Our target was a Fic/DOC family protein from Lederbergia ruris, possibly just one domain of it. The site lay along a helical stretch and extended onto neighbouring strands and loops.

The target sequence was: MDFKDPYCYPNTNVLINKLDIRDQDTLHKQEGQYVGLAMLELFNNPIKGSFDYKHLQEIHEYLFQDVYEWAGETRTVSMTKYYPELDDVKSFAYPEYIESYINGVFDELANENYLKKIKDVPKFAKRLAYYMSEVNAVHPFREGNGRTQREFFRCLALENGFVLDWSKVDEKELTKARAMSIDDPMYLGLLIEECLKKLR

We started from this 73-residue minibinder: SFSLSFTADDGDDDFTVEIDGKTYNKEEMIDFADEYLSDPDLDDDDLRVRAIRALLALIRSGNYYDSFKITIE

Predicted starting complex, target first:
């Protein structure tokens, strides 16, 4: 027995879930259905909050509450991810430091007045990419970090008078850009800029 | 199964919806949703009910600049 992941069914890589699904492809499909519906529900009725870790957790809980018992909860295991398109392994924050790191990121956002001073689209995109990359480097949830980040930063952009339309970029390119952003958020910033426009 | 897709027209306030192979415009979709949701015995936790409610809210809001597809099995 190499690794015992408390999030997975014994001797598998399948996440324990409320649907009692033991097949990875079936879980992936069903998770997508529930989360896709939840994201549609938030589109015109977003979760209101203070753009802090609690707000990020509330979004994650809403998106994943039908699928995972741990929806909205900080992960308790270390995580790494191999990115074949980069031929690289990215390591995320150690569990015991997640909350101190993520609260530090959101304190910085608060000190920058939630980006409310920034009217310039390229500059807003660069700052949004910075915060999104910092949250992604922490990676506070066992799964669903990407979709939760997209909704959180869509809400933050909208609060600042920007429409952030994630449908304008390929999902695989966004995943690659988020992986690269652990080292350098420039590419993520360019993709975000393509997705932004002023509300008026 | 239940398949729903929503396609927003770029630059317009128009869209199309496809439910199980049948295409609906705005007026047809509102009529369908109002009829579907009129059943007093509906299960509010049914994913089809939730999807149709969310779609109706989106259509009535006028804030639709994304396309999406949902399949419920």

At the outset, the binder's second helix lay against target Y34, L37, L40 and F43. The following loop reached target V163 and D165, and the fourth strand ran past L40, L37 and Q33. Every structure and every effect on binding here came from computation, not from experiment. A script chose the binder mutations, and each candidate was compared with the best design so far, which I'll call the parent.

The first candidate carried L47M, R50Y, A54N and F68I. In the binder's second helix, L47 had rested on target Y34, and R50 had lain on L37 while forming salt bridges with target E41 and D66. A54 and the strand residue F68 had both met target L40. This variant was predicted to be a badly compromised binder. No reliable pose emerged. Losing the salt bridges may have hurt, but four simultaneous changes left the cause open.

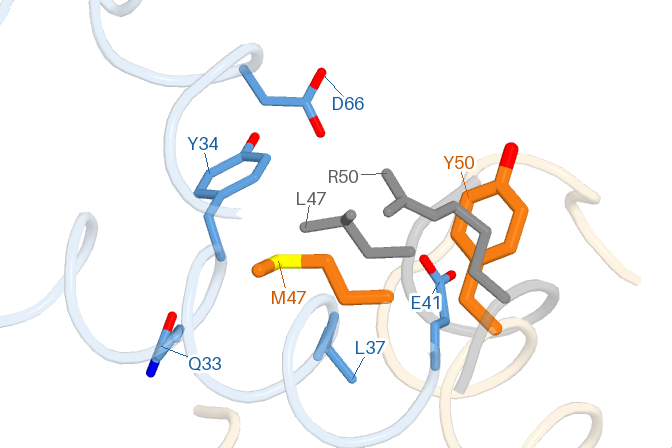
R50Y and L47M near target Y34, L37, E41 and D66, with old side chains gray, new ones orange and target residues blue. Throughout, dashed lines are the polar contacts of just the one model drawn; the description keeps to bonds found in a majority of the models.

Next came R50F, A54H and I72T, replacing that same arginine, the alanine against target L40, and a strand residue that grazed target Q33. With these, the binder was expected to bind far less tightly. Its placement was again uncertain. Phenylalanine cannot pair with acids as arginine does, and histidine may have crowded the alanine's space.

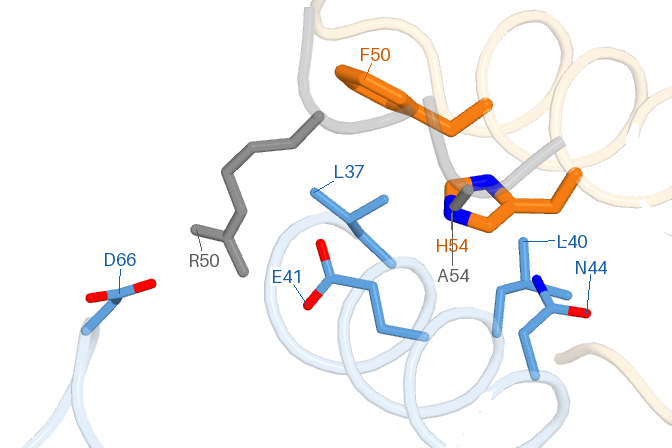
A54H and R50F beside target L37, L40, E41 and D66.

Then we had D9S, M29I and T71S. Neither D9, in a loop, nor M29, in the first helix, had steady target contacts, while T71 made a backbone hydrogen bond to target Q33. In this variant, the modelled interaction was strengthened, and it became the parent. Serine kept the backbone bond. Elsewhere, binder F68 reached target F43, and target N44 traded a hydrogen bond with binder S61 for one with the backbone of A54. That suggested a subtle reseating, which I couldn't assign to any one mutation.

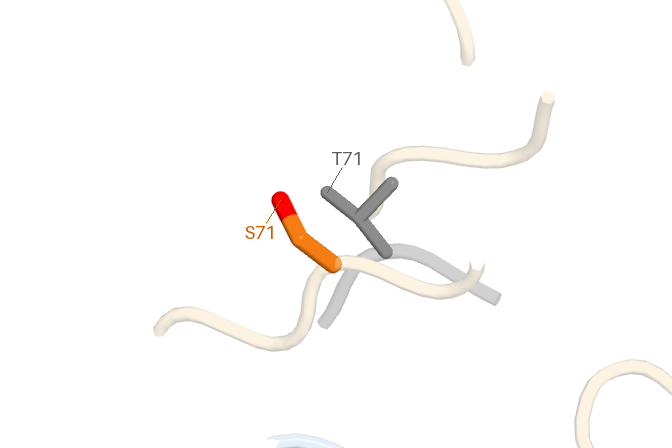
T71S, with no target residue close enough to draw.

The following candidate combined L47D, A57K, I70A and S71D. L47 had covered target Y34 and L37, and I70 had covered L37 and L40. A57 had only brushed target N44, and S71 had held the bond to Q33. The computed verdict was severe impairment, with no dependable pose. Making one hydrophobic contact acidic and shrinking another plausibly undermined the packing around target L37.

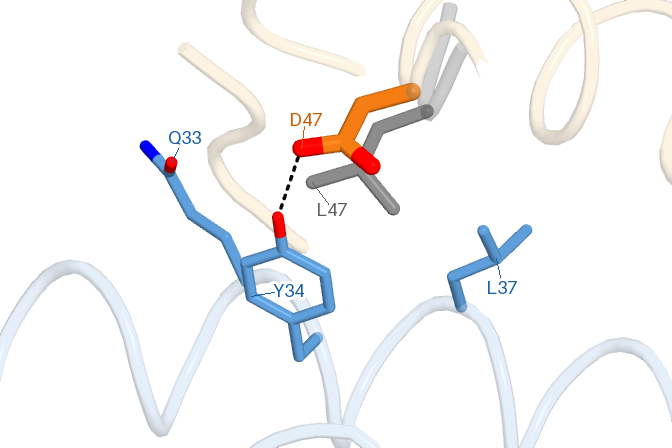
L47D beside target Q33, Y34 and L37.

R50E, A51D, Y65A and S71N came together. Besides the salt-bridging arginine and the serine at target Q33, they replaced A51, at the edge of target L37, and the loop residue Y65, which lay on target F43 and V163. These changes sharply decreased the predicted affinity, and the binder found no convincing position. Acids at 50 and 51 would probably repel target E41 and D66, and alanine would leave the tyrosine's space largely empty.

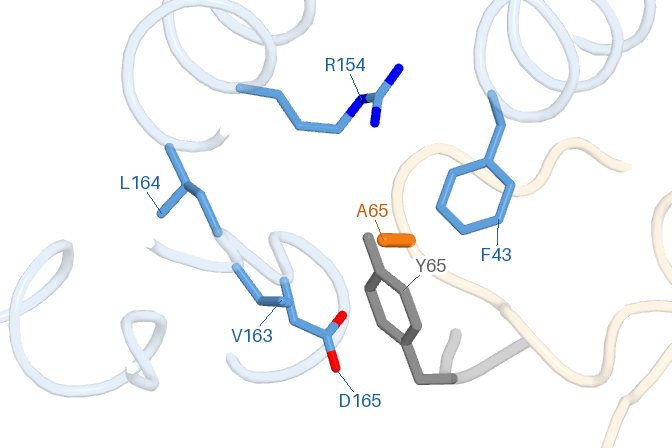
Y65A laid onto the parent's pose, with target F43, V163 and D165.

E18T changed a single residue in the second strand, one with no lasting target contact. What it did, basically, was leave predicted binding about where it was. Threonine made no steady contact either, which fitted a position outside the interface, and the parent stayed.

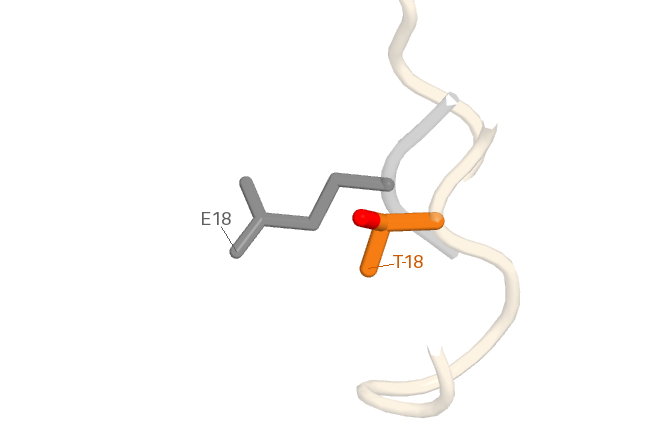
E18T, with no target residue near enough to show.

L47E also came alone, replacing the leucine against target Y34 and L37. This variant behaved, in the model, as a much poorer binder. It had no trustworthy pose, and this time one mutation was responsible. Burying a carboxylate against an aromatic ring and a leucine is costly, so I inferred that this patch suited a nonpolar partner.

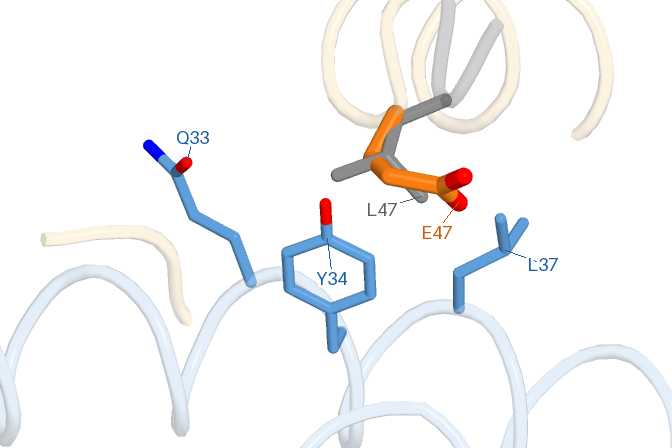
L47E next to target Q33, Y34 and L37.

Now to D66Y, in the binder's loop. This aspartate had touched target F43 and hydrogen-bonded to S167, while sitting close to the like charge of target D165. With tyrosine there, the binder was expected to bind far more tightly, and this became the parent. The ring lay against target F43, R154, V163, L164 and D165, and the residue hydrogen-bonded to R154. One mutation had apparently relieved a repulsion, filled a partly hydrophobic hollow and added a polar anchor. Binder Y65 also reached target L199, A54 met E41, and S61 regained N44, although S71 lost its bond to Q33.

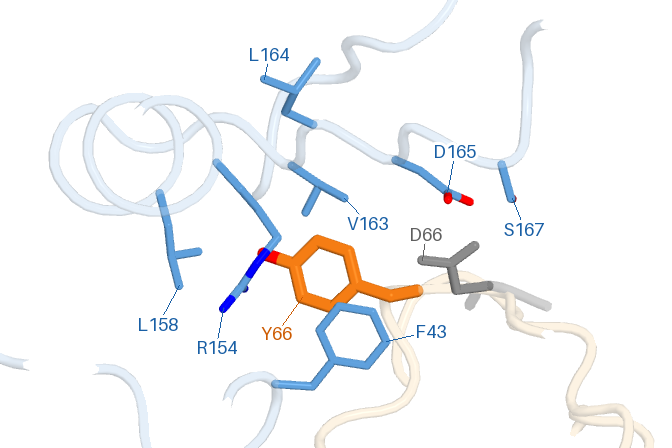
D66Y among target F43, R154, V163, L164, D165 and S167.

We moved to D10Q, L47F, Y66R and E73Q. The binder's loop residue D10 had formed a salt bridge with target K197, and its terminal E73 another with K29. L47 and Y66 had the contacts we just saw. In this variant, the predicted interaction was greatly weakened. F47 still covered target Y34 and L37 and added Q33, but both salt bridges were gone, and R66 merely skimmed target S167. Arginine may have been unwelcome near target R154, though the losses couldn't be separated.

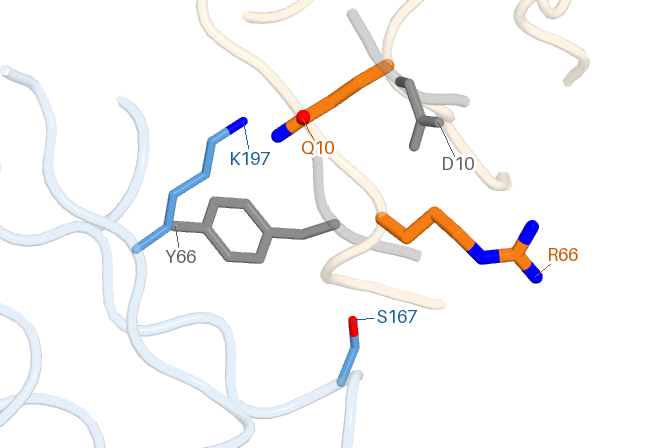
Y66R and D10Q with target S167 and K197, the old binder laid onto the new pose.

Another candidate brought A54L, A57I, S71T and I72L. A54 had nestled against target L40 and E41, while A57 had only light contact with N44, and S71 and I72 with Q33. The modelled verdict was heavy impairment. No pose could be trusted. My guess was that two bulkier side chains on the helix face prevented a close approach.

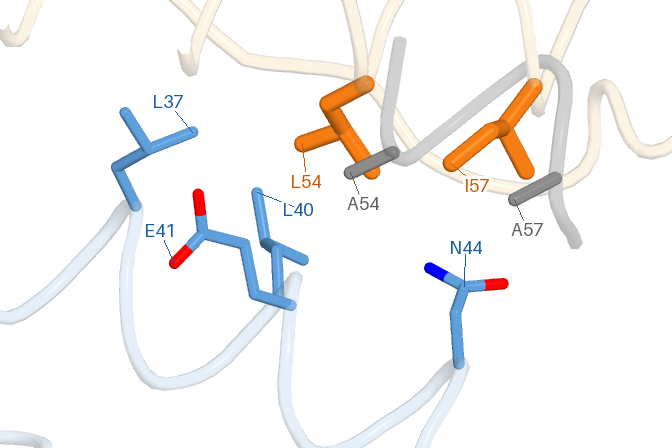
A54L and A57I facing target L37, L40, E41 and N44.

L4M altered a residue in the first strand that had no steady contact with the target. This change greatly decreased the computed affinity. Methionine made no steady contact either, but binder F6 moved onto target L40 and S61 lost its bond to N44. Those contacts didn't explain so large an effect.

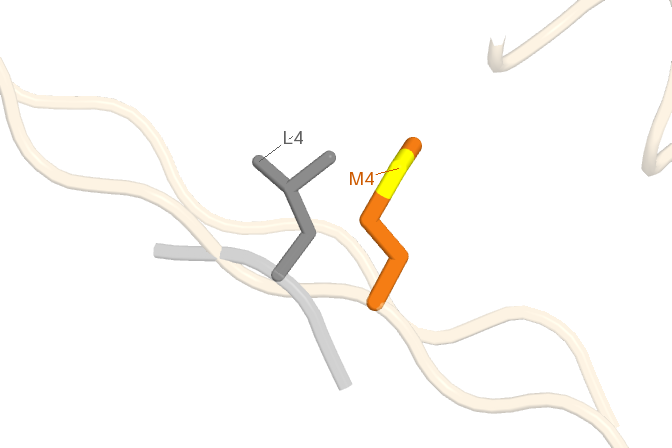
L4M, with no target residue within drawing range.

F32Y added a hydroxyl to a residue in the first helix, also without regular target contact. What it did was reduce predicted binding. The tyrosine stayed off the target. Binder N63 gained target F43, but the D10–K197, A54–E41 and S61–N44 contacts between binder and target disappeared, suggesting an indirect effect.

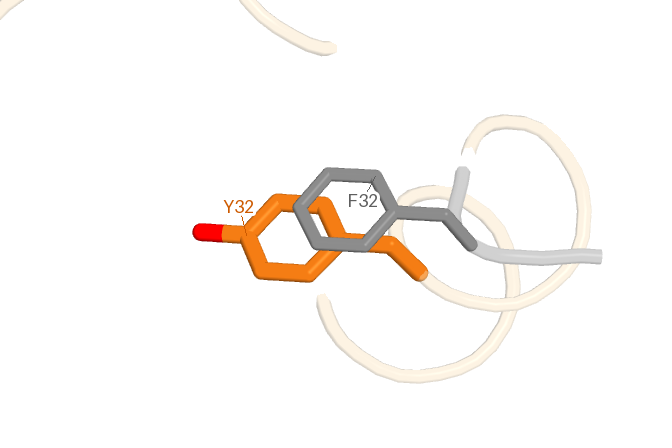
F32Y, with no target residue close enough to appear.

Then came L47D, Y66Q, S67T and E73D. These replaced the leucine on target Y34 and L37, the tyrosine at R154, a loop serine grazing D165 and S167, and the glutamate paired with K29. This variant was modelled as a far weaker binder. D47 hydrogen-bonded to target Y34 but lost L37, Q66 retained only F43, T67 brushed S167, and the shorter D73 missed K29. The new hydrogen bond seemed poor compensation for so much lost contact.

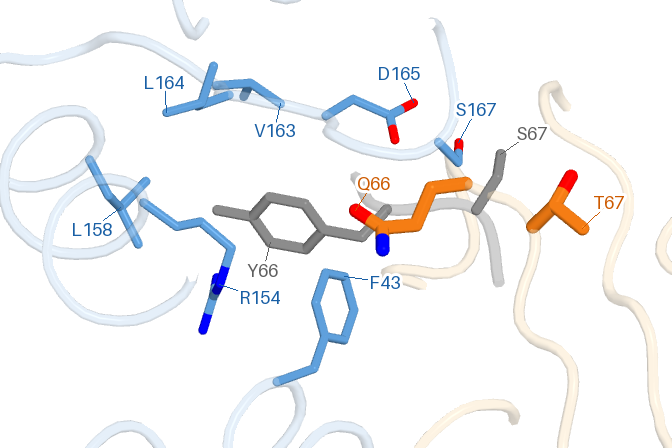
Y66Q and S67T near target F43, R154, D165 and S167.

L4M, K22E and F32Y were tried as a group, with K22 lying in the third strand. None of the original residues had held steadily onto the target. With these mutations, the binder was expected to bind much less tightly. The replacements made no steady contacts, yet binder Y66 slipped off target V163 and D165, S61 lost N44, and F6 met L40. Why the interface shifted was unclear.

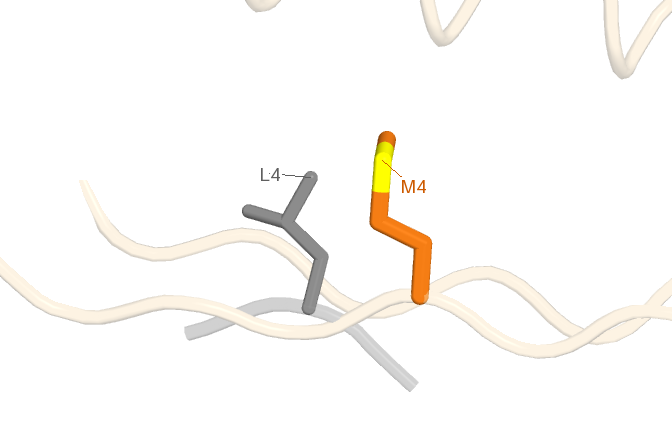
L4M in this candidate, with no target residue near enough to draw.

Next were L47F, A54K, Y66F and E73D, at the positions that had contacted target Y34 and L37, L40 and E41, the hollow by R154, and K29, respectively. The computed interaction was substantially weakened. F47 kept its hydrophobic partners. K54 formed a salt bridge with target E41, but binder R50 lost both of its own, perhaps through competition. F66 held only target F43 and V163, with no hydrogen bond to R154, and D73 touched K29 without a salt bridge. The tyrosine hydroxyl may have mattered, but this candidate didn't isolate it.

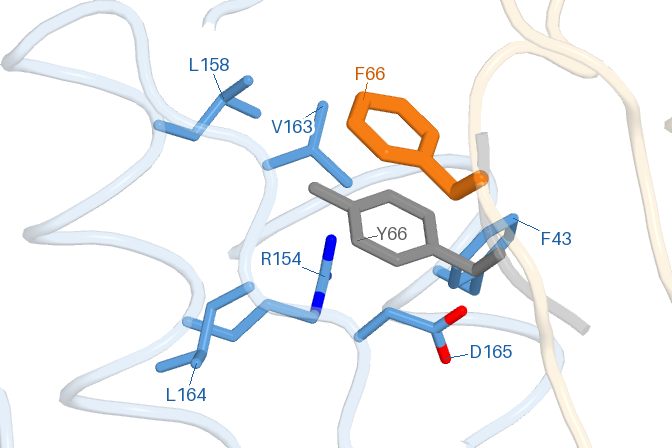
Y66F among target F43, R154, V163, L164 and D165.

We then had L4M and A8P in the first strand, with F32Y and D34E in the first helix. None of these positions had made a persistent target contact. The predicted verdict was improvement, and this became the parent. M4 just brushed target L40, the other three stayed clear, and binder D12 took over from D10 in pairing with target K197. L4M and F32Y had each lowered predicted binding alone, so their effects apparently depended on context. Proline may have reshaped the nearby loop, but the contacts didn't settle the reason.

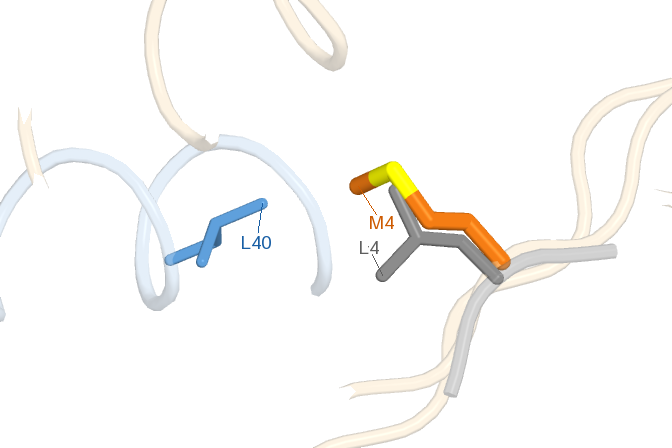
L4M beside target L40.

L47E, Y66R, S71N and E73K replaced the leucine on target Y34 and L37, the tyrosine at R154, the serine skimming Q33, and the glutamate that bonded to K29 and Q33. These changes drastically decreased the predicted affinity, leaving no credible pose. L47E had been damaging by itself, and positive charges near target R154 and K29 probably added to the trouble.

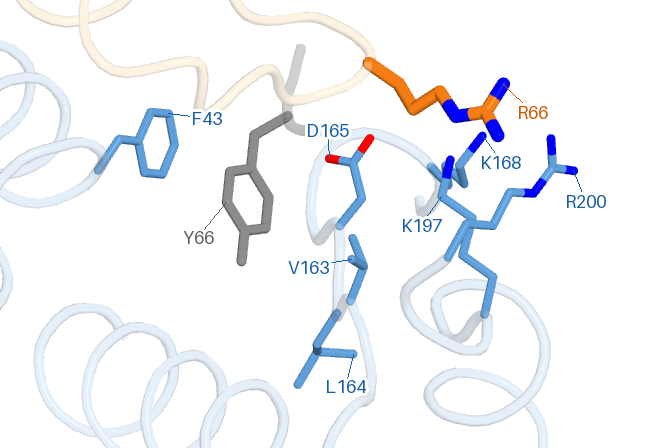
Y66R laid onto the parent's pose, with target F43, V163, L164, D165 and K168.

So the best design carried L4M, A8P, D9S, M29I, F32Y, D34E, D66Y and T71S. It was predicted to bind far better than the start, with a confidently modelled interface.

Its sequence was: SFSMSFTPSDGDDDFTVEIDGKTYNKEEIIDYAEEYLSDPDLDDDDLRVRAIRALLALIRSGNYYYSFKISIE

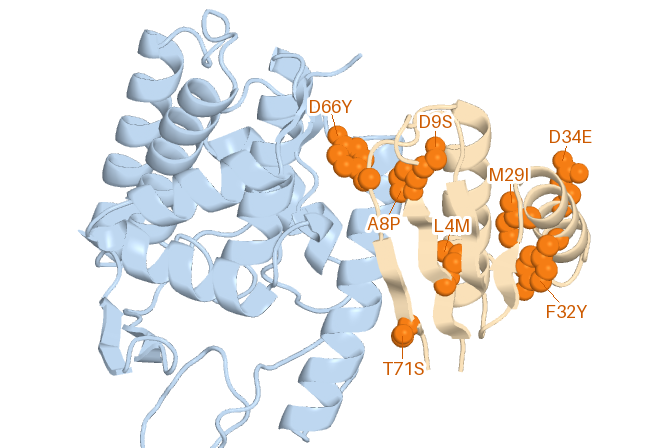
The final complex, with the target pale blue, the binder pale orange and side chains that differ from the start as orange spheres.

What did this target want from a binder? The predictions favored a hydrophobic core, with leucine at binder position 47 on target Y34 and L37, a small alanine at 54 against L40, and F68 on L40 and F43. In the loop, they favored Y65 on target V163 and L199 and, most clearly, tyrosine at 66, filling the hollow and bonding to R154. Around that core, they favored R50 between target E41 and D66, S61 at N44, E73 at K29, and an aspartate near K197.

They argued most directly against glutamate at 47 and aspartate at 66. Evidence against bulk at 54, losing the arginine at 50, or altering E73 came only from combined mutations. And positions away from the interface could shift predicted binding either way, so they had to be judged in combination.